# Designing a minibinder for a SpoU-type methyltransferase domain

The starting design is a helical minibinder of 94 residues, modelled against a SpoU-type tRNA/rRNA methyltransferase domain-containing protein from Candidatus Roizmanbacteria.

Starting design: DDDDDDDDEPLSDDELDEFLEQYYEALKGGAEAAVAIWKYADLNEELRQAGLDKIVNLGRLASLFSDDDATRSDFRNAASSFERAAEEFDRELQ

Target: MSFARTLRKGAVEKGTITQQNKFVLILDNVYDTFNVGGMYRVADAAGIQKIYHCGDTPLPIEKNVVNNKIARASVGLYQYISWEHQNDTEQLIRMLKQQGFTIIALEQDARSIPFDQYTPTNSPIALIAGNETFGIDKQVVNKADVVVELPMFGINKSVNVVVATGIVAYYIRRSLNHGM

Structure prediction before any mutation:
């Protein structure tokens, strides 16, 4: 509630964002509105400039109607962080690669490495978070340049997707700042 | 009467907003903990375990916002578990 009145300390200033520092988030069929809204909190914390809502991922605003659950979960951040809808995640990946983005998928996969073994370059980065139950479709994972995972040491099940994305996004942001 | 402040009831809108703010602040701390865990993972088993506990409990709390059946008691218990894990992590980090 009071967040909307609070100016974000250390928020990315419009004039400080460059193509080299661009960091975007792709939500690939993330269905739960509280998870979708929580991704805006991740974006704020990690300095992510844009969130793509892909496939059937709910939108903050549809036909001029605000999704109140997303608005609440995001603490209104959907008003400050750019977003857009894209029907086809694979098409979006192709477009972003043509713009020079490195595509990182957060998923357990045969190609995955622990997230902290990946060293980001100065290229723009797009991080993909997937469905709460089914993860990211295999064909989307196959199109990622890098696949990263949280090491769970074989005991625990998956961590909530917002928490997992936040950890990886913050690591990427910290690594980019050091790489500058 | 048990109906006043009943632990089996859903959160009010104001209570939900309070837990969402707590979760937001905790998410930032969880990301920092994860970075610390991986930076020091080979050096301090206790720190690694405490950090993983913090992350798991944060995920548990996060999942309650998606649970239409979650009660006031569920949120209080998850928040307490996260706070204990966060305190242990802070203790190990020093």
């Amino acid at each position: 509630m009071s967040f909307a009145r609070t100016l974000r300390k250390g928020a990315v200033e419009k004039g400080t964002i460059t193509q080299q520092n661009k960091f975007v988030l792709i939500l690939d069929n993330v269905y739960d509105t509280f998870n979708v809204g929580g991704m805006y909190r991740v974006a704020d914390a990690a300095g992510i400039q844009k969130i793509y809502h892909c496939g059937d991922t709910p939108l903050p605003i549809e036909k001029n109607v605000v999704n109140n659950k997303i608005a609440r979960a995001s603490v209104g951040l959907y008003q400050y962080i750019s977003w857009e809808h894209q029907n086809d995640t694979e098409q979006l990946i192709r477009m972003l690669k043509q713009q020079g983005f490195t595509i990182i998928a957060l998923e357990q996969d045969a190609r995955s490495i622990p997230f902290d073994q990946y060293t980001p370059t100065n290229s723009p980065i797009a991080l993909i978070a997937g469905n709460e139950t089914f993860g990211i479709d295999k064909q989307v994972v196959n199109k990622a340049d890098v696949v990263v995972e949280l090491p769970m040491f074989g005991i625990n099940k998956s961590v909530n997707v917002v928490v997992a994305t936040g950890i990886v996004a913050y690591y990427i942001r910290r690594s980019l700042n050091h790489g500058m | 009467d048990d109906d006043d402040d009943d632990d089996d009831e859903p959160l009010s809108d104001d209570e939900l907003d309070e837990f969402l703010e707590q979760y937001y602040e905790a998410l930032k701390g969880g990301a920092e903990a994860a970075v610390a865990i991986w930076k020091y993972a080979d050096l301090n088993e206790e720190l690694r375990q405490a950090g993983l506990d913090k992350i798991v409990n944060l995920g548990r709390l996060a999942s309650l916002f998606s649970d239409d059946d979650a009660t006031r008691s569920d949120f209080r218990n998850a928040a307490s578990s996260f706070e204990r894990a966060a305190e242990e992590f802070d203790r190990e980090l020093q």

The binder docks through helices 2 and 3. Along helix 2, D13 and D17 form salt bridges with target R72, while Y24, L27 and V35 rest against target R41, V163 and Y170/Y171, respectively. On helix 3, L52, L58 and F65 meet target F153, V163 and F34, and S66 hydrogen-bonds to target D32.

All structures and outcomes here are computed predictions rather than experimental measurements. Each round edits the template, the best design so far.

## Round 1

Q: What does D13Y/V35D/W38K/S63L do to the binder?

A: It is expected to reduce affinity sharply, and no reliable pose emerges. Binder D13 paired with target R72, V35 lay against Y170 and Y171, W38 covered F115, D116 and P151, and S63 grazed N160. Removing a salt bridge while putting charges against aromatic rings may be costly, though no edit can be singled out.

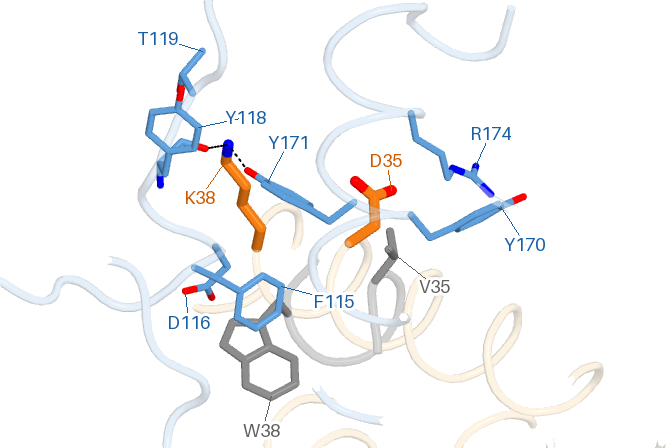
W38K and V35D near target F115, D116, Y170 and Y171, with old side chains gray, new ones orange and target residues blue. Throughout, dashed lines are the polar contacts of just the one model drawn; a bond that most other predictions lack is treated as absent in the text.

## Round 2

Q: How does L20R/E21L/Y24F/A31I fare?

A: A large drop in affinity is expected, with the binder's placement uncertain. Binder L20 lay against target R72, which an arginine could repel. Beside target R41, E21 loses its charge and Y24 its hydroxyl, while isoleucine adds bulk where A31 met Y170.

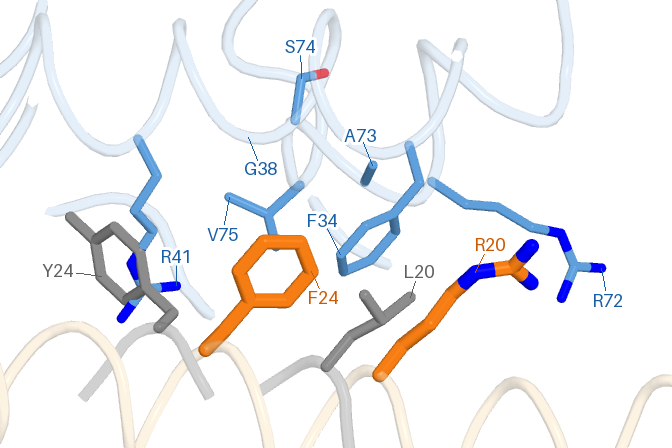
Y24F and L20R near target F34, R41, R72 and A73.

## Round 3

Q: What follows from D13K/L20M/L27F/E32L?

A: These edits are expected to reduce affinity greatly. Lysine reverses the charge facing target R72, which L20 also touched. Binder L27 sat against target V163, and E32 against Y170. Charge repulsion is a plausible contributor, but the model settles on no dependable arrangement.

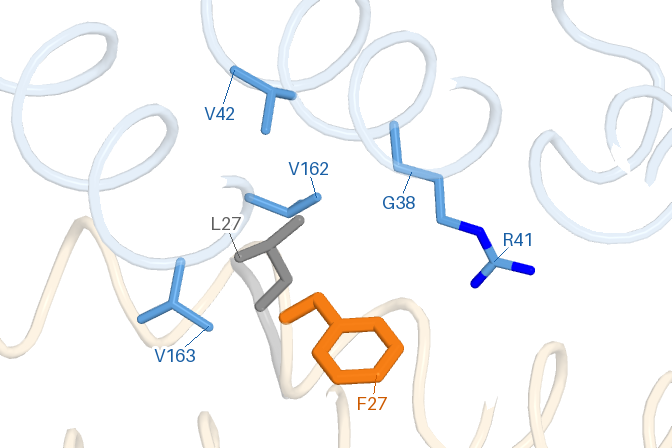
L27F near target V42, V162 and V163, with the variant laid onto the template's pose.

## Round 4

Q: What is the effect of L16N/Y24E?

A: The pair is expected to reduce affinity, and its docking is uncertain. Binder L16 and Y24 rested on target R72 and R41. Glutamate might seem a natural partner for arginine, but both replacements give up nonpolar surface that can lie along an arginine side chain.

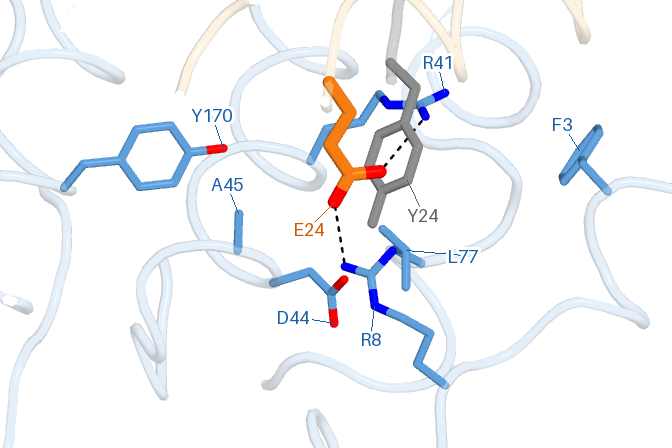
Y24E near target R8, R41 and D44.

## Round 5

Q: How does the binder respond to Y24L/A31N?

A: Expected affinity falls steeply, and no trustworthy pose is found. Leucine keeps position 24 hydrophobic but lacks the ring and hydroxyl that faced target R41. Asparagine puts a larger, polar group where A31 met target Y170. Either could be responsible.

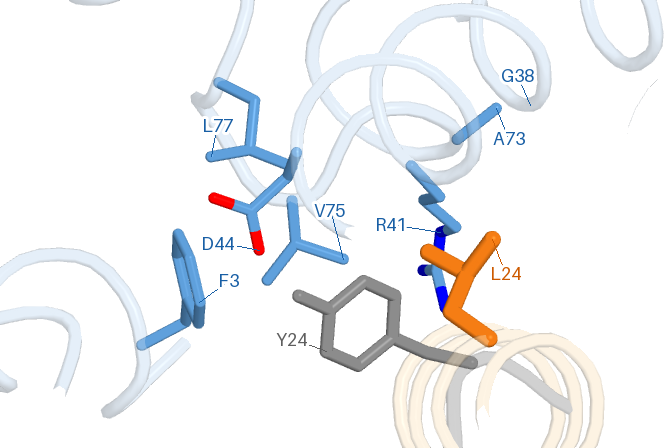
Y24L near target G38, R41 and A73, with the variant overlaid on the template's pose.

## Round 6

Q: What comes of V35I/I37A?

A: The pair is expected to enhance affinity and becomes the template. Binder V35 touched target Y170 and Y171, whereas I35 rests on Y171. Position 37 has no lasting target contact before or after. A slightly larger hydrophobic group may suit this aromatic patch, but the contacts do not clearly explain the gain.

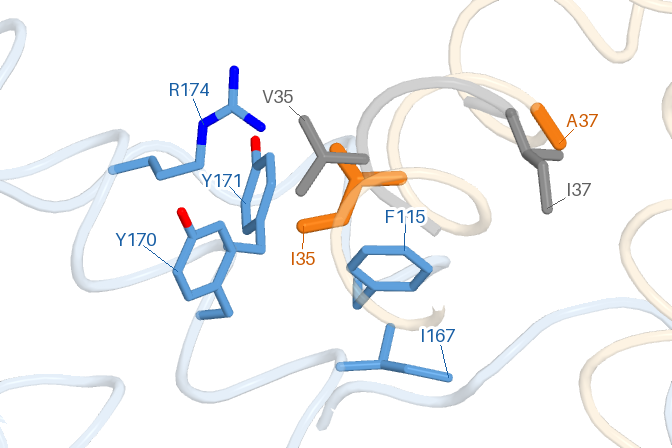
V35I and I37A, with target F115, I167, Y170 and Y171.

## Round 7

Q: What happens with L27Y/F65M?

A: The edits are expected to reduce affinity substantially, leaving the pose unresolved. Tyrosine brings a bulky, polar-tipped ring to where L27 met target V163. Methionine removes the binder ring that lay against target F34. Both could disturb close hydrophobic packing.

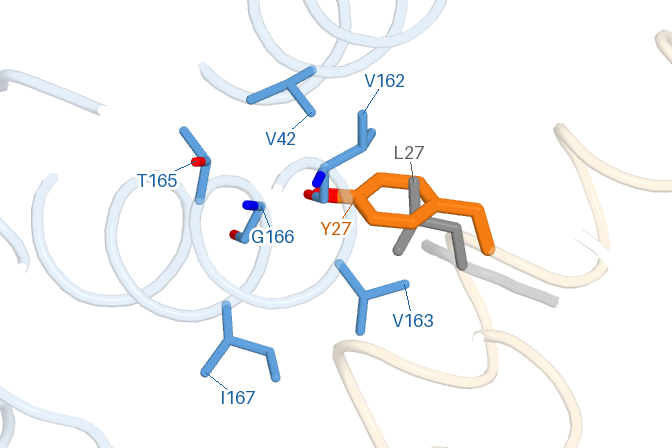
L27Y near target V42, V162, V163 and I167.

## Round 8

Q: How does D17E/S66R compare with the template?

A: It is expected to reduce affinity markedly. Binder E17 keeps its charge but loses the salt bridge to target R72, only brushing M1 and V75. R66 lies against target D32 and F34 without the hydrogen bond serine made to D32. Packing of binder D13 on R72 and Y23 on F34 also disappears. These polar sites seem to depend on side-chain length as well as charge.

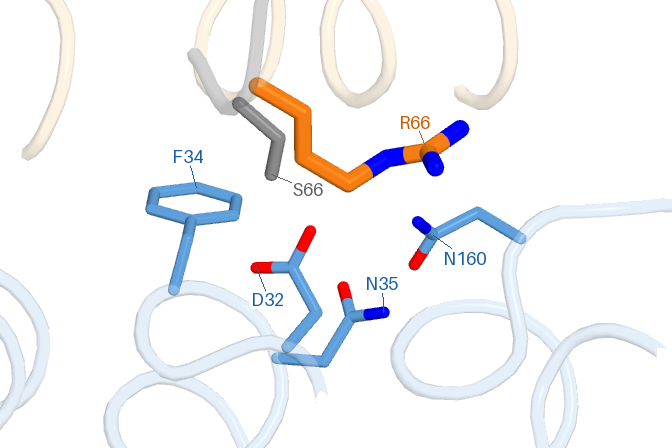
S66R near target D32, F34, N35 and N160.

## Round 9

Q: What does L27I/K28D/K39D/L58Y bring?

A: Much weaker binding is expected, with no credible docked structure. Binder L27 and L58 both touched target V163, so reshaping them may spoil that fit. K28 had no regular target contact, while K39 skimmed target D116, which an aspartate could repel.

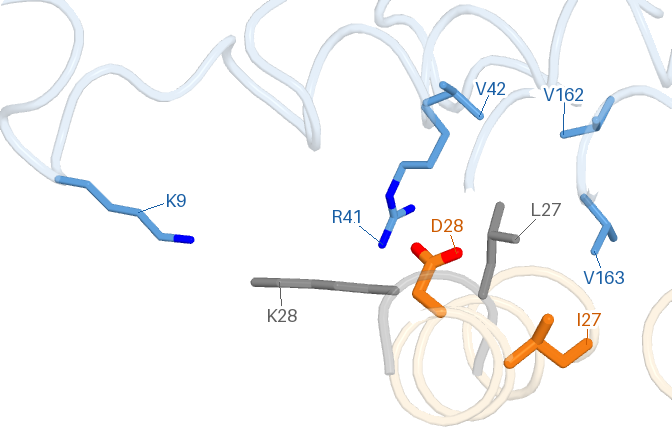
K28D and L27I near target K9, R41 and V163, with the variant placed on the template's pose.

## Round 10

Q: Where does Y24K/E32I leave the design?

A: It is expected to reduce affinity severely, and the pose is in doubt. In the template, Y24 nestles against target G38, R41 and V75 and hydrogen-bonds to the backbone of A73. E32 hydrogen-bonds to target Y170, which isoleucine's side chain cannot do. Every replacement of Y24 so far accompanies a predicted loss, suggesting that ring and hydroxyl both matter, although none is tested alone.

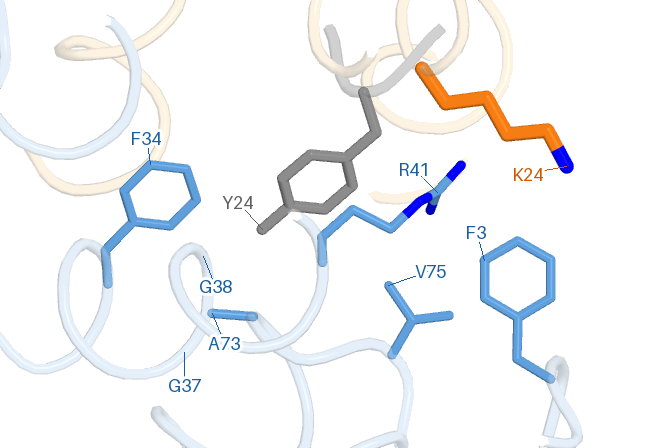
Y24K near target G38, R41, A73 and V75, with the variant superimposed on the template's pose.

## Round 11

Q: What is the result of S12T/L52V?

A: This combination is expected to enhance affinity and is carried forward. Binder position 12, in a loop, still makes no stable target contact, and V52 meets target F153 as leucine did. Binder A34 gains target F115, W38 trades F115 for P114, and L20 and Y23 leave F34. The binder may settle differently, but these shifts offer no clear cause.

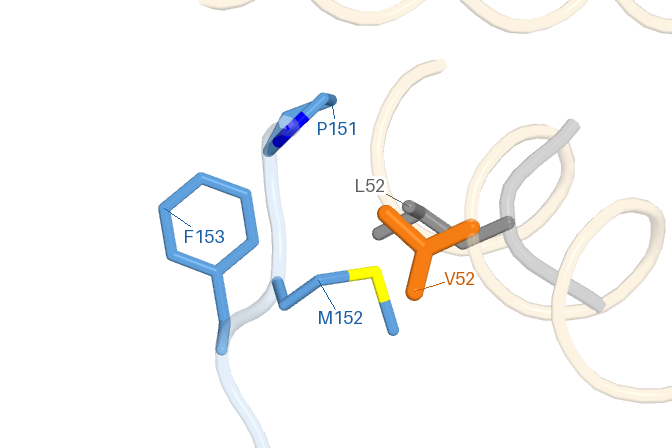
L52V beside target P151, M152 and F153.

## Round 12

Q: What does G59S do?

A: It is expected to enhance affinity, giving a new template. Binder G59 hardly reached target N160 and V163. Serine sits against V159 and hydrogen-bonds to the backbone of N160. Binder L20 and Y23 also regain target F34, and A41 reaches F153. This lone edit earns the credit, probably because a small polar side chain can engage the target loop's backbone.

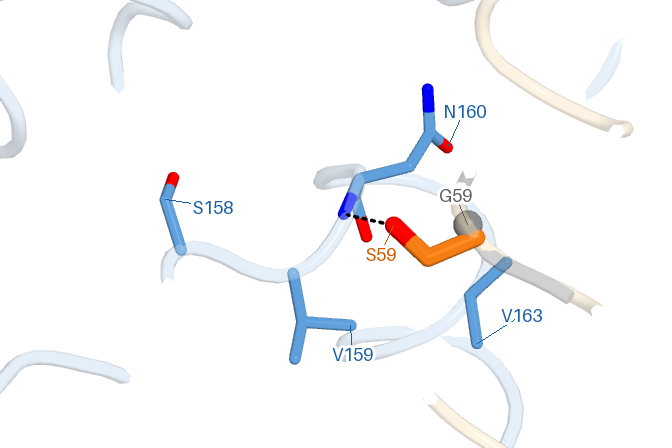
G59S beside target S158, V159, N160 and V163.

## Round 13

Q: How does R76E affect binding?

A: It is expected to leave affinity about the same, so the template stays. Neither side chain at this helix 4 position holds a target contact, which may explain why reversing the charge matters little. Elsewhere, binder L16 replaces L20 and Y23 against target F34, and L20 moves to R72.

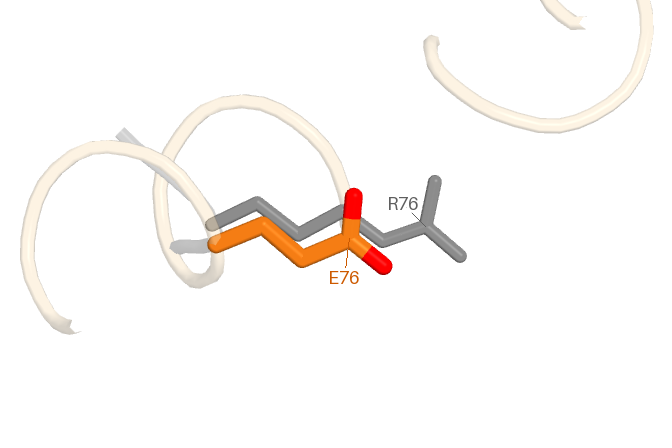
R76E, with no target residue close enough to be drawn.

## Round 14

Q: What is the outcome of L58F/S59T?

A: The pair is expected to reduce affinity considerably. Binder F58 still touches target V163, and T59 keeps both the V159 contact and the N160 backbone hydrogen bond while also packing against N160. The contacts therefore do not explain the loss. Crowding is possible, and would fit the earlier result involving L58Y.

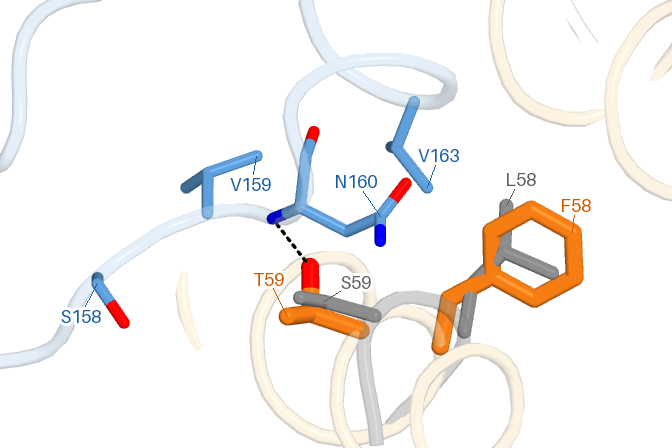
S59T and L58F beside target V159, N160 and V163.

## Round 15

Q: How does W38A/R48H/S63N/E88R turn out?

A: The set is expected to enhance affinity and is adopted. Binder N63 hydrogen-bonds to target N160, which serine only grazed. W38 had covered target F115, D116, P151 and F153, while alanine merely skirts D116, P151 and M152. H48 gives up arginine's contact with F153, and position 88 stays out of contact.

Binder L16 gains target F34 and A37 gains M152, while L20 and Y23 lose F34 and A41 loses F153. The new hydrogen bond and reduced bulk may both help, but their effects cannot be separated.

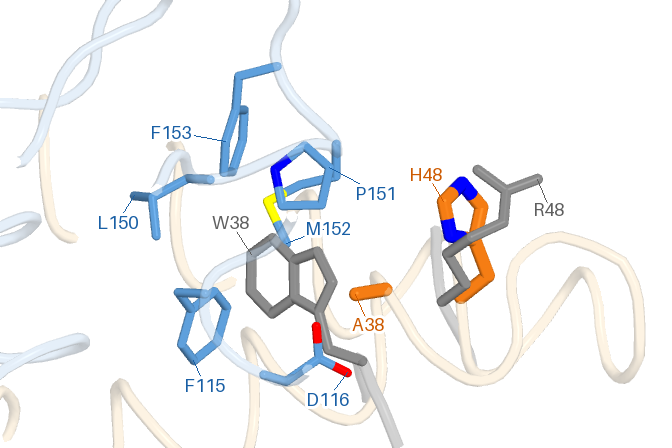
W38A and R48H near target F115, D116, P151, M152 and F153.

## The resulting design

The best design combines S12T/V35I/I37A/W38A/R48H/L52V/G59S/S63N/E88R. Its modelled interface is confident, and it is expected to bind much more tightly than the start.

Final design: DDDDDDDDEPLTDDELDEFLEQYYEALKGGAEAAIAAAKYADLNEELHQAGVDKIVNLSRLANLFSDDDATRSDFRNAASSFERAAERFDRELQ

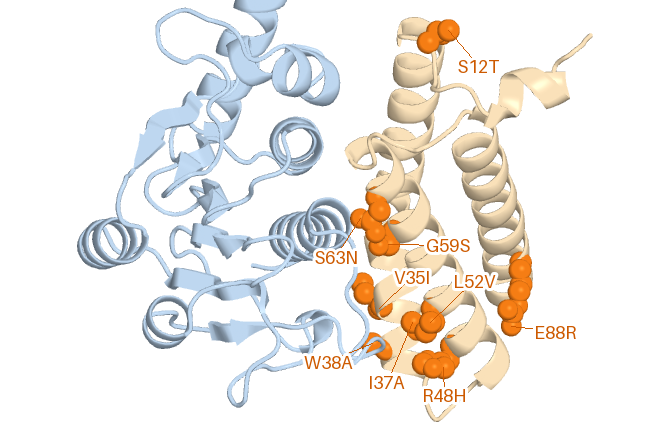
The whole final complex, with the target pale blue, the binder pale orange and side chains that differ from the start as orange spheres.

## What this target wants from a binder

The predictions favor short acidic side chains at binder positions 13 and 17, facing target R72, and tyrosine at 24, lying against R41 and bonding to the A73 backbone. On helix 3, they favor compact polar groups: S59 and N63 for target N160, and S66 for D32. Only G59S shows its predicted benefit in isolation.

The favored hydrophobic contacts are mostly modest in size. Binder L27 and L58 meet target V163, while A31, A34, I35 and I55 cover I167 and F115. A37, V52, I55 and V56 line target M152 and F153, and L16 and F65 meet F34.

Judging from combined edits, the predictions disfavor positive charge near target R72, replacing binder Y24, aromatic rings at 27 or 58, aspartate at 35, and longer side chains at 17 and 66.